# Shaping a minibinder for a Pedobacter helix-turn-helix protein

A proline lies exposed on one helix of our target, followed along that helix by alanine, methionine and phenylalanine. Together they form a hydrophobic strip with polar borders. The target is an HTH cro/C1-type domain-containing protein from Pedobacter, and the binder is a 63-residue minibinder with four helices. All structures and binding effects described here come from prediction, not from measurement.

Target: MTDTIKHIDKLKGLEPKDLAKLETGAKLYLRHSNISFHVVSSDANGLMIRTTQGKHLSGNYADEVKLIELTRDLFGVLPGKPVIAVQPLIYTPVLVDIVDAKWIKEKMAKHRIQIEDIVADTGIEKTSLSAWINGTRLMTQPVKAMFYFIFTDRESKGK

Starting binder: NPFKELFYYARNMTLEEFMEYLREMVEEDESFTPGDLDKLASFLYRKFQRYFKSGKFPELLLQ

Co-folded model of the target and the binder:
Amino acid sequence: MTDTIKHIDKLKGLEPKDLAKLETGAKLYLRHSNISFHVVSSDANGLMIRTTQGKHLSGNYADEVKLIELTRDLFGVLPGKPVIAVQPLIYTPVLVDIVDAKWIKEKMAKHRIQIEDIVADTGIEKTSLSAWINGTRLMTQPVKAMFYFIFTDRESKGK
Amino acid sequence: NPFKELFYYARNMTLEEFMEYLREMVEEDESFTPGDLDKLASFLYRKFQRYFKSGKFPELLLQ
Repeated sequence: MTDTIKHIDKLKGLEPKDLAKLETGAKLYLRHSNISFHVVSSDANGLMIRTTQGKHLSGNYADEVKLIELTRDLFGVLPGKPVIAVQPLIYTPVLVDIVDAKWIKEKMAKHRIQIEDIVADTGIEKTSLSAWINGTRLMTQPVKAMFYFIFTDRESKGK
Repeated sequence: NPFKELFYYARNMTLEEFMEYLREMVEEDESFTPGDLDKLASFLYRKFQRYFKSGKFPELLLQ
């Protein structure tokens, strides 16, 4: 079966008609907008759902409010299982371009920071850091955020 | 702004939830070691908690 709703097994006691409706709606969101859903928790108080949008050729992306709204609309049809929280994971393509190996090397030279200083700040293995800094390993968004934070914190402290 | 997205999620999650979020986000990166992932998550979470406590938000998060 497709992974349009991850951990759907946490939704106990669903009637087949409710499950089919939920899966049909989730498949449309995945197909049309690359939006997927993850059941984080389901307890007596209700549901926590994580809603993620991936890259989409249309270039049209939902903001946080829209992701929350469509999640509540989709899951809100389930009797006795109110959505009490949504964790929206928007897609933000502009933000991945600012940090690259060149940017990092420039910042390290400017602030006279060596790899060992970054190891001390982060605890991350030197070989992993070196691979990102040399450009032999692609950086995911959280890794780029880490490097950005390392250098912008130093700049904002005013040396 | 990569900090805006991560800041929002760190505000609404425990450390354990934030670690799981990052594992799912980088799951397809086969070269990413689990130990490095946990340290990355801890680093980011600690930085964002400092801003939560101070009430000050980095200028980058406001853009």

The proline is target Pro142, and the strip continues through Ala145, Met146 and Phe149. The binder lays its third helix along it. Each mutant is compared with the working design, the best so far, and its replacements are kept only if it improves on that design.

## Lys4 to Gln

Lys4 to Gln leaves the binder's predicted stickiness about the same. Lys4, in the first helix, has no stable contact. Glutamine rests against target Ile90, while binder Leu60 loses target Thr152, so gain and loss may cancel.

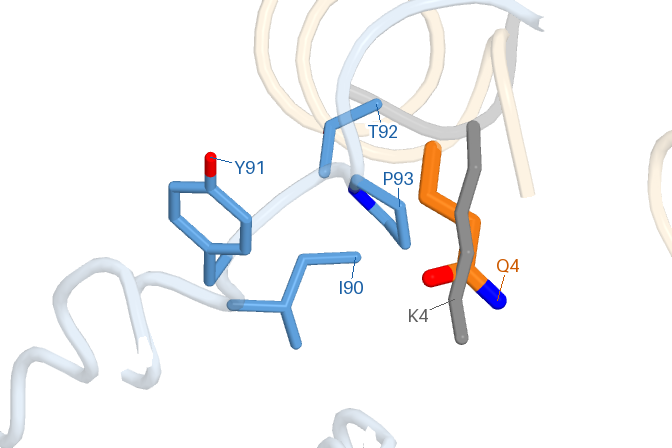
Lys4 to Gln near target Ile90 and Thr92, with the old side chain gray, the new one orange and target residues blue. In every panel, a dashed line is a polar contact in that particular model; the discussion ignores those that don't recur across predictions.

## Val26 to Ile, Asp36 to Lys, Leu44 to Lys

Once these replacements are made, the binder is expected to grip more loosely. Val26 originally touches target Thr140 and Pro142, Asp36 hydrogen-bonds to target Ser128 and the Glu125 backbone, and Leu44 covers the strip. The mutant cannot be placed reliably. Burying a lysine or losing those hydrogen bonds could each be costly.

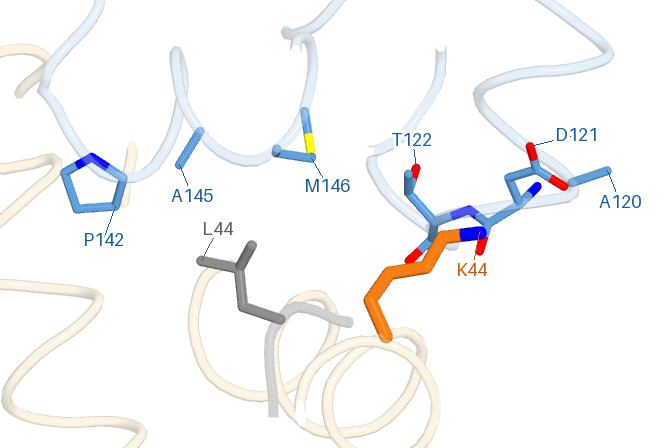
Leu44 to Lys, overlaid on the earlier pose, beside target Pro142, Ala145 and Met146.

## Val26 to Arg, Phe43 to Tyr

According to the prediction, this mutant binds much like the working design. Arg26, in the second helix, gives up valine's contacts. Tyr43 keeps phenylalanine's packing against target Asp121, Thr122, Met146 and Ile150, but loses Phe149. Val26 seems dispensable, and position 43 seems to accept either ring.

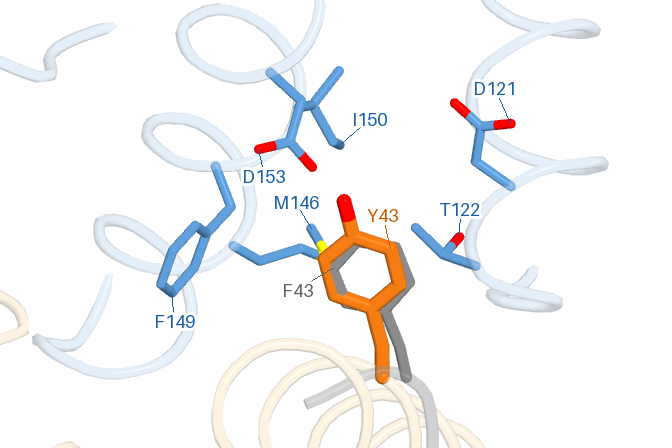
Phe43 to Tyr among target Thr122, Met146, Phe149 and Ile150.

## Glu30 to Pro

Glu30 to Pro moves predicted binding neither up nor down. This loop glutamate has no regular partner on the target. The mutant's placement is uncertain, however, so the tie is weak evidence that proline fits.

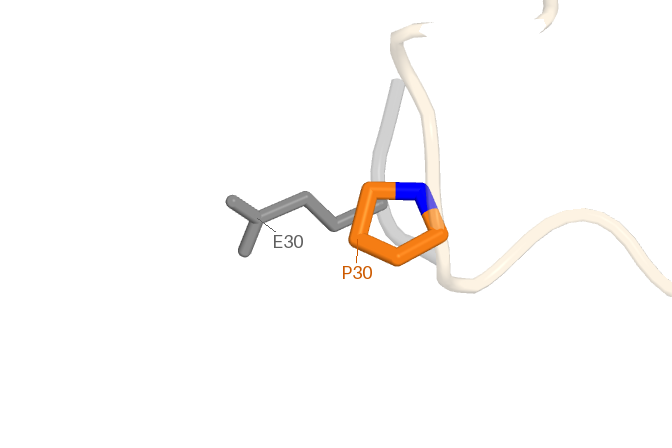
Glu30 to Pro, with no target residue close enough to draw.

## Asn1 to Ser, Leu61 to Phe, Leu62 to Val

This combination is predicted to enhance affinity, and it becomes the working design. Ser1 loses asparagine's faint contact with target Leu95. Phe61 and Val62 now graze that residue, which neither leucine did steadily, and binder Leu60 gains target Phe149. The tail may sit more snugly, though no single replacement can be credited.

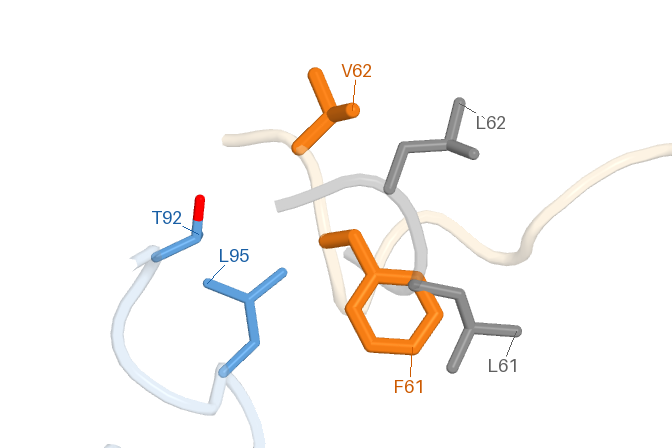
Leu61 to Phe and Leu62 to Val near target Thr92 and Leu95.

## Phe3 to Val, Glu5 to Trp, Phe48 to Trp

With these replacements, the modelled binder holds on just as firmly. Phe3 rests on target Val96 and Ala145, which the smaller valine only brushes, along with Phe149. Trp48 loses phenylalanine's contact with target Phe149, and position 5 stays unengaged. The thinner packing does not explain the tie.

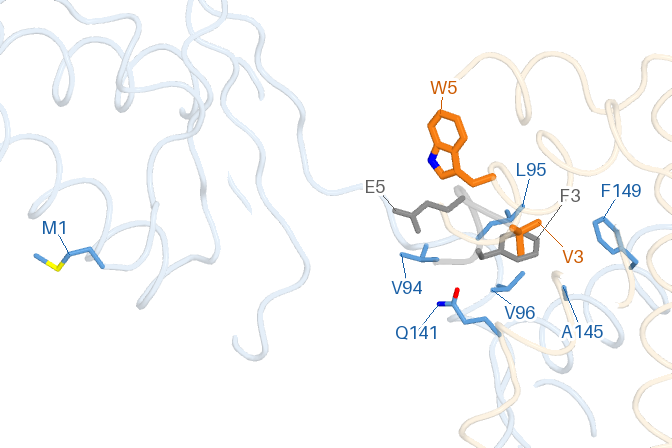
Phe3 to Val and Glu5 to Trp near target Val96, Ala145 and Phe149.

## Leu40 to Glu

Leu40 to Glu renders the binder far less sticky in the prediction. This third-helix leucine sits against target Pro142, Val143 and Met146, and the mutant has no dependable pose. A carboxylate there would presumably shed its water without finding a compensating partner. Because the replacement comes alone, the loss belongs to position 40.

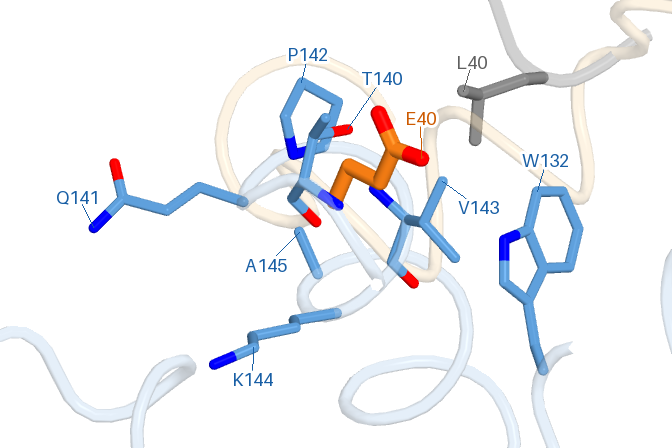
Leu40 to Glu, overlaid on the earlier pose, beside target Trp132, Pro142 and Val143.

## Leu6 to Ile, Lys39 to Ser, Glu59 to Ala

Once these are made, the expected grip is about as tight as before. Position 6 stays clear of the target, and the previously unengaged position 59 now skims target Leu95 and Tyr148. Lys39 touches target Gly123, whereas serine also hydrogen-bonds to its backbone and meets Ile124. These additions bring no net benefit.

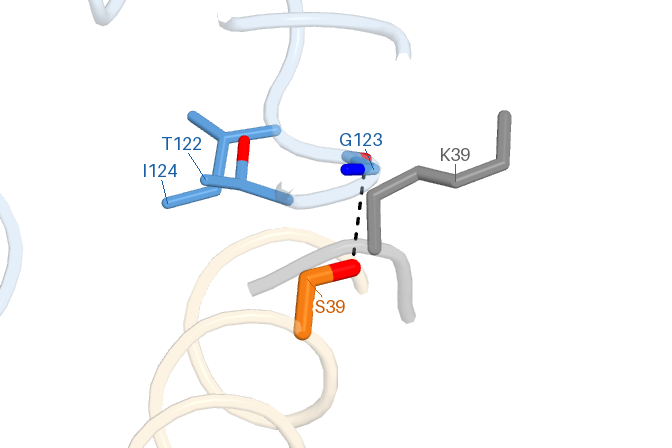
Lys39 to Ser beside target Thr122, Gly123 and Ile124.

## Lys47 to Arg

The prediction has Lys47 to Arg binding no differently. Both side chains lie against target Phe149 and form a salt bridge with target Asp153. A long nonpolar stem with a positive tip plausibly suits this boundary between strip and polar rim.

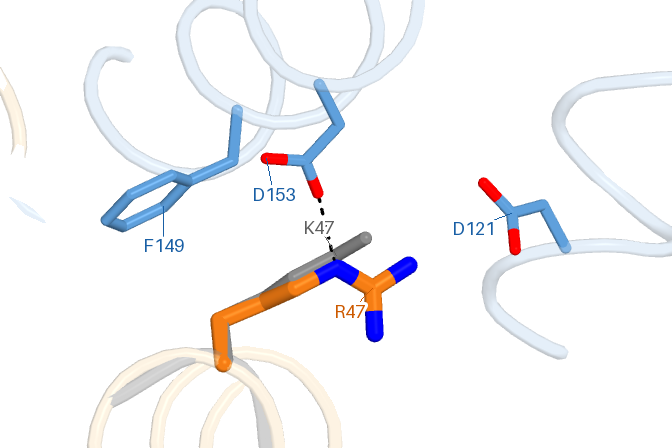
Lys47 to Arg beside target Phe149 and Asp153.

## Ser31 to Asp, Asp36 to Lys, Leu44 to Trp

These replacements push predicted binding sharply downward. They alter Ser31, which hydrogen-bonds to target Arg137, along with Asp36's polar anchor and Leu44's seat on the strip. No trustworthy pose emerges. Tryptophan may be too bulky, but Asp36 to Lys appears in both weakened mutants that alter Leu44, so the causes remain entangled.

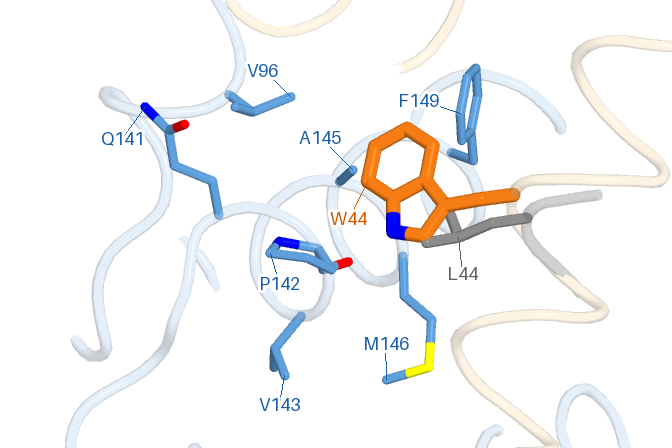
Leu44 to Trp, overlaid on the earlier pose, against target Pro142, Ala145, Met146 and Phe149.

## Pro2 to Asp, Tyr21 to Glu

This pair is computed to raise affinity and joins the working design. Neither old residue holds a steady contact. Asp2 lightly meets target Gln141, and Glu21, in the second helix, forms a salt bridge with target Lys6. The pose also shifts: binder Leu60 makes a backbone hydrogen bond with target Leu95, and binder Phe61 settles on target Val94. The gain may owe much to this repositioning.

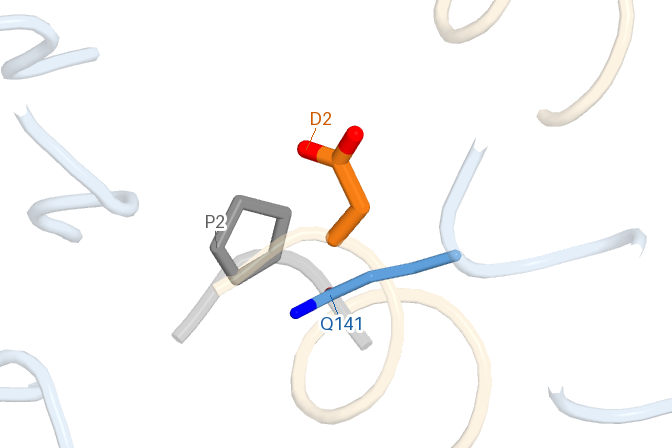
Pro2 to Asp beside target Gln141.

## Glu5 to Ala

With Glu5 to Ala, the predicted hold is as firm as before. Glutamate grazes target Ser36 and Thr52, and alanine grazes target Arg50, Thr52 and Leu89. Target Lys6 exchanges binder Glu21 for binder Asp2 as its partner, suggesting that either acid can serve.

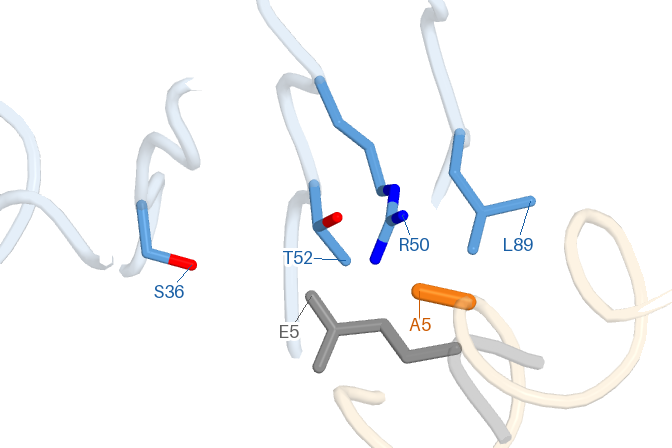
Glu5 to Ala near target Ser36, Arg50, Thr52 and Leu89.

## Glu5 to Val, Phe43 to Tyr

These replacements make the modelled binder no more or less sticky. Val5 packs more fully than glutamate, against target Arg50 and Leu89. Tyr43 keeps the ring's contacts and adds a hydrogen bond to the backbone of target Ile150. Binder Glu21 loses target Lys6, which might offset these gains.

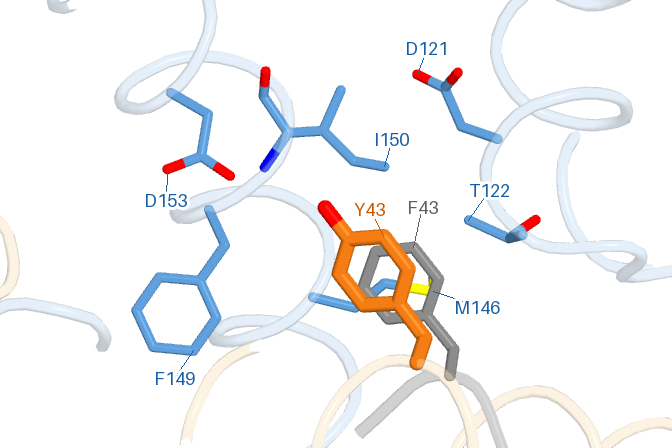
Phe43 to Tyr beside target Thr122, Met146, Phe149 and Ile150.

## Lys39 to Asn

Once Lys39 becomes Asn, the binder is expected to grip more tightly, and the working design takes this replacement. Asparagine retains lysine's packing and backbone hydrogen bond at target Gly123 but gives up Ile124. Elsewhere, salt bridges form from binder Asp29 to target Arg137 and from binder Arg50 to target Asp153. The benefit may be indirect. Shortness alone is an unlikely explanation, since the serine-containing mutant only tied.

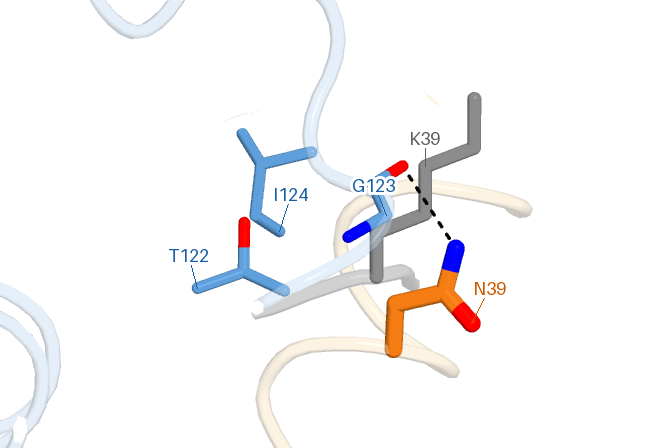
Lys39 to Asn beside target Thr122, Gly123 and Ile124.

## Lys4 to Gln in the current working design

According to the prediction, Lys4 to Gln now binds better, and it is kept. Lysine here lies on target Leu89, whereas glutamine lightly touches target Thr52, Leu89, Ile90 and Thr92. Binder Leu44 gains target Met146 as binder Tyr8 leaves target Leu89. The same replacement was neutral earlier, so its value apparently depends on the surrounding sequence and pose.

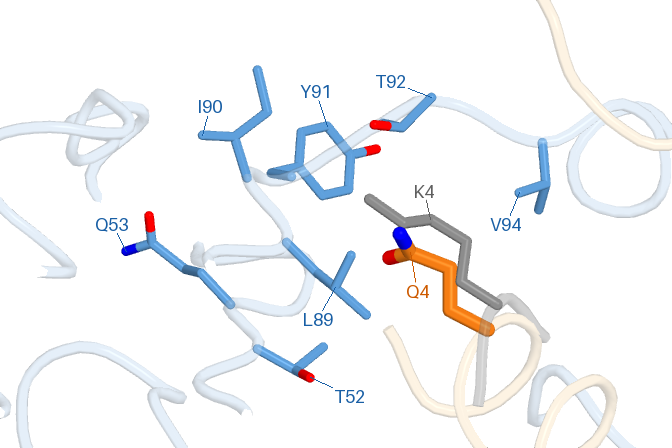
Lys4 to Gln near target Thr52, Leu89, Ile90 and Thr92.

## Glu24 to Asp, Met25 to Ala, Gln49 to Arg

This combination pushes predicted binding downward. Ala25 loses methionine's light touch on target Pro142, although binder Val26 moves against that proline. Asp24 newly brushes target His7, and position 49 remains unengaged. Such small contact changes explain little, but removing methionine might loosen the binder's own packing.

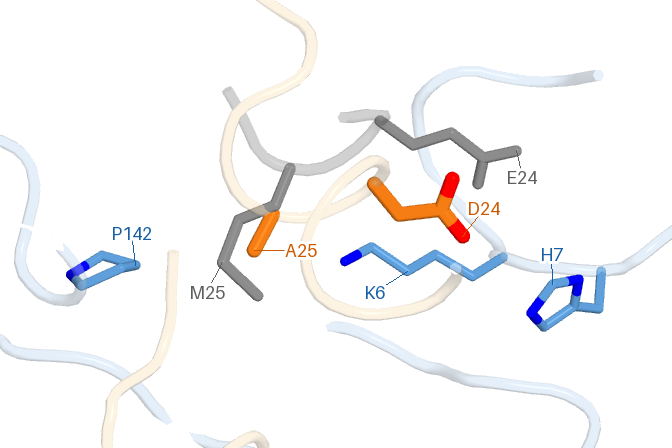
Glu24 to Asp and Met25 to Ala near target Lys6, His7 and Pro142.

## Met25 to Ala, Ser31 to Gly, Leu60 to Phe

These replacements are predicted to reduce affinity. Ala25 only skims target Thr140 and Pro142, and Gly31 loses serine's hydrogen bond to target Arg137. Phe60 keeps leucine's contacts and adds target Val96 and Tyr148, but binder Leu44 loses target Met146. Met25 to Ala recurs from the previous mutant, making it a suspect without isolating it.

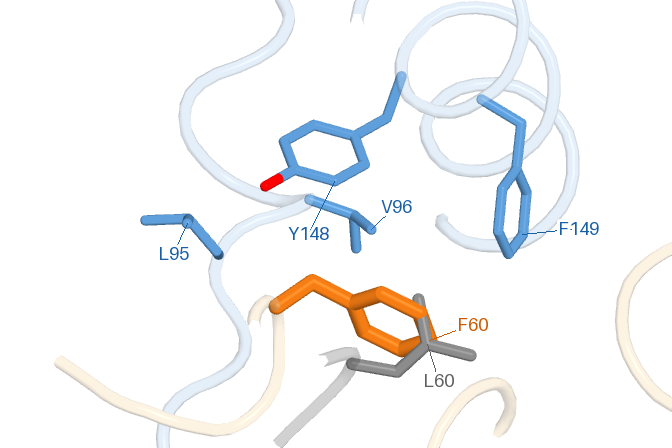
Leu60 to Phe among target Leu95, Val96, Tyr148 and Phe149.

## What this target wants

The best design overall carries Asn1 to Ser, Pro2 to Asp, Lys4 to Gln, Tyr21 to Glu, Lys39 to Asn, Leu61 to Phe and Leu62 to Val. It is predicted to bind far better than the starting binder, with a confidently modelled interface.

Final binder: SDFQELFYYARNMTLEEFMEELREMVEEDESFTPGDLDNLASFLYRKFQRYFKSGKFPELFVQ

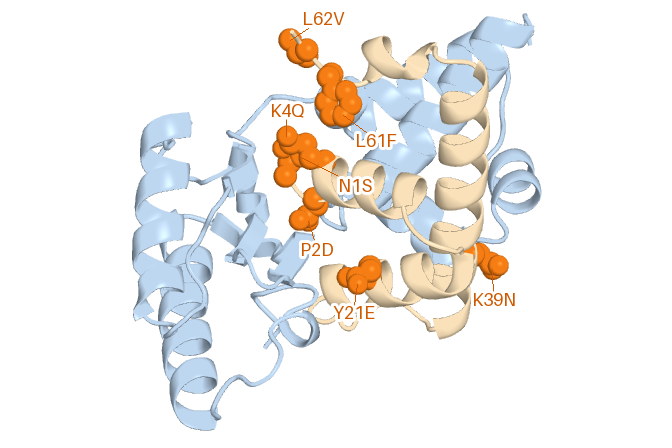
The final complex, with the target pale blue, the binder pale orange and side chains that differ from the start as orange spheres.

The predictions favor a hydrophobic center over target Pro142, Ala145, Met146 and Phe149. The binder supplies it with leucines at 40 and 44 and an aromatic ring at 43, flanked by Phe3, Leu22, Phe48 and Tyr51.

At the rim, they favor matched polar groups. Binder Asp29 and Ser31 meet target Arg137, binder Asp36 meets target Ser128 and the Glu125 backbone, and binder Asn39 meets target Gly123. Lysine or arginine at binder position 47 pairs with target Asp153.

The favored tail, binder residues 60 to 62, is hydrophobic and runs along target Pro93 to Leu95 with backbone hydrogen bonds. At the other end, the favored design has Asp2 near target Gln141 and glutamine at position 4, while position 5 tolerates varied side chains.

Above all, the predictions argue against an acid at binder position 40. With less certainty, because these replacements came in groups, they discourage lysine or tryptophan at 44, lysine at 36, alanine at 25 and giving up Ser31.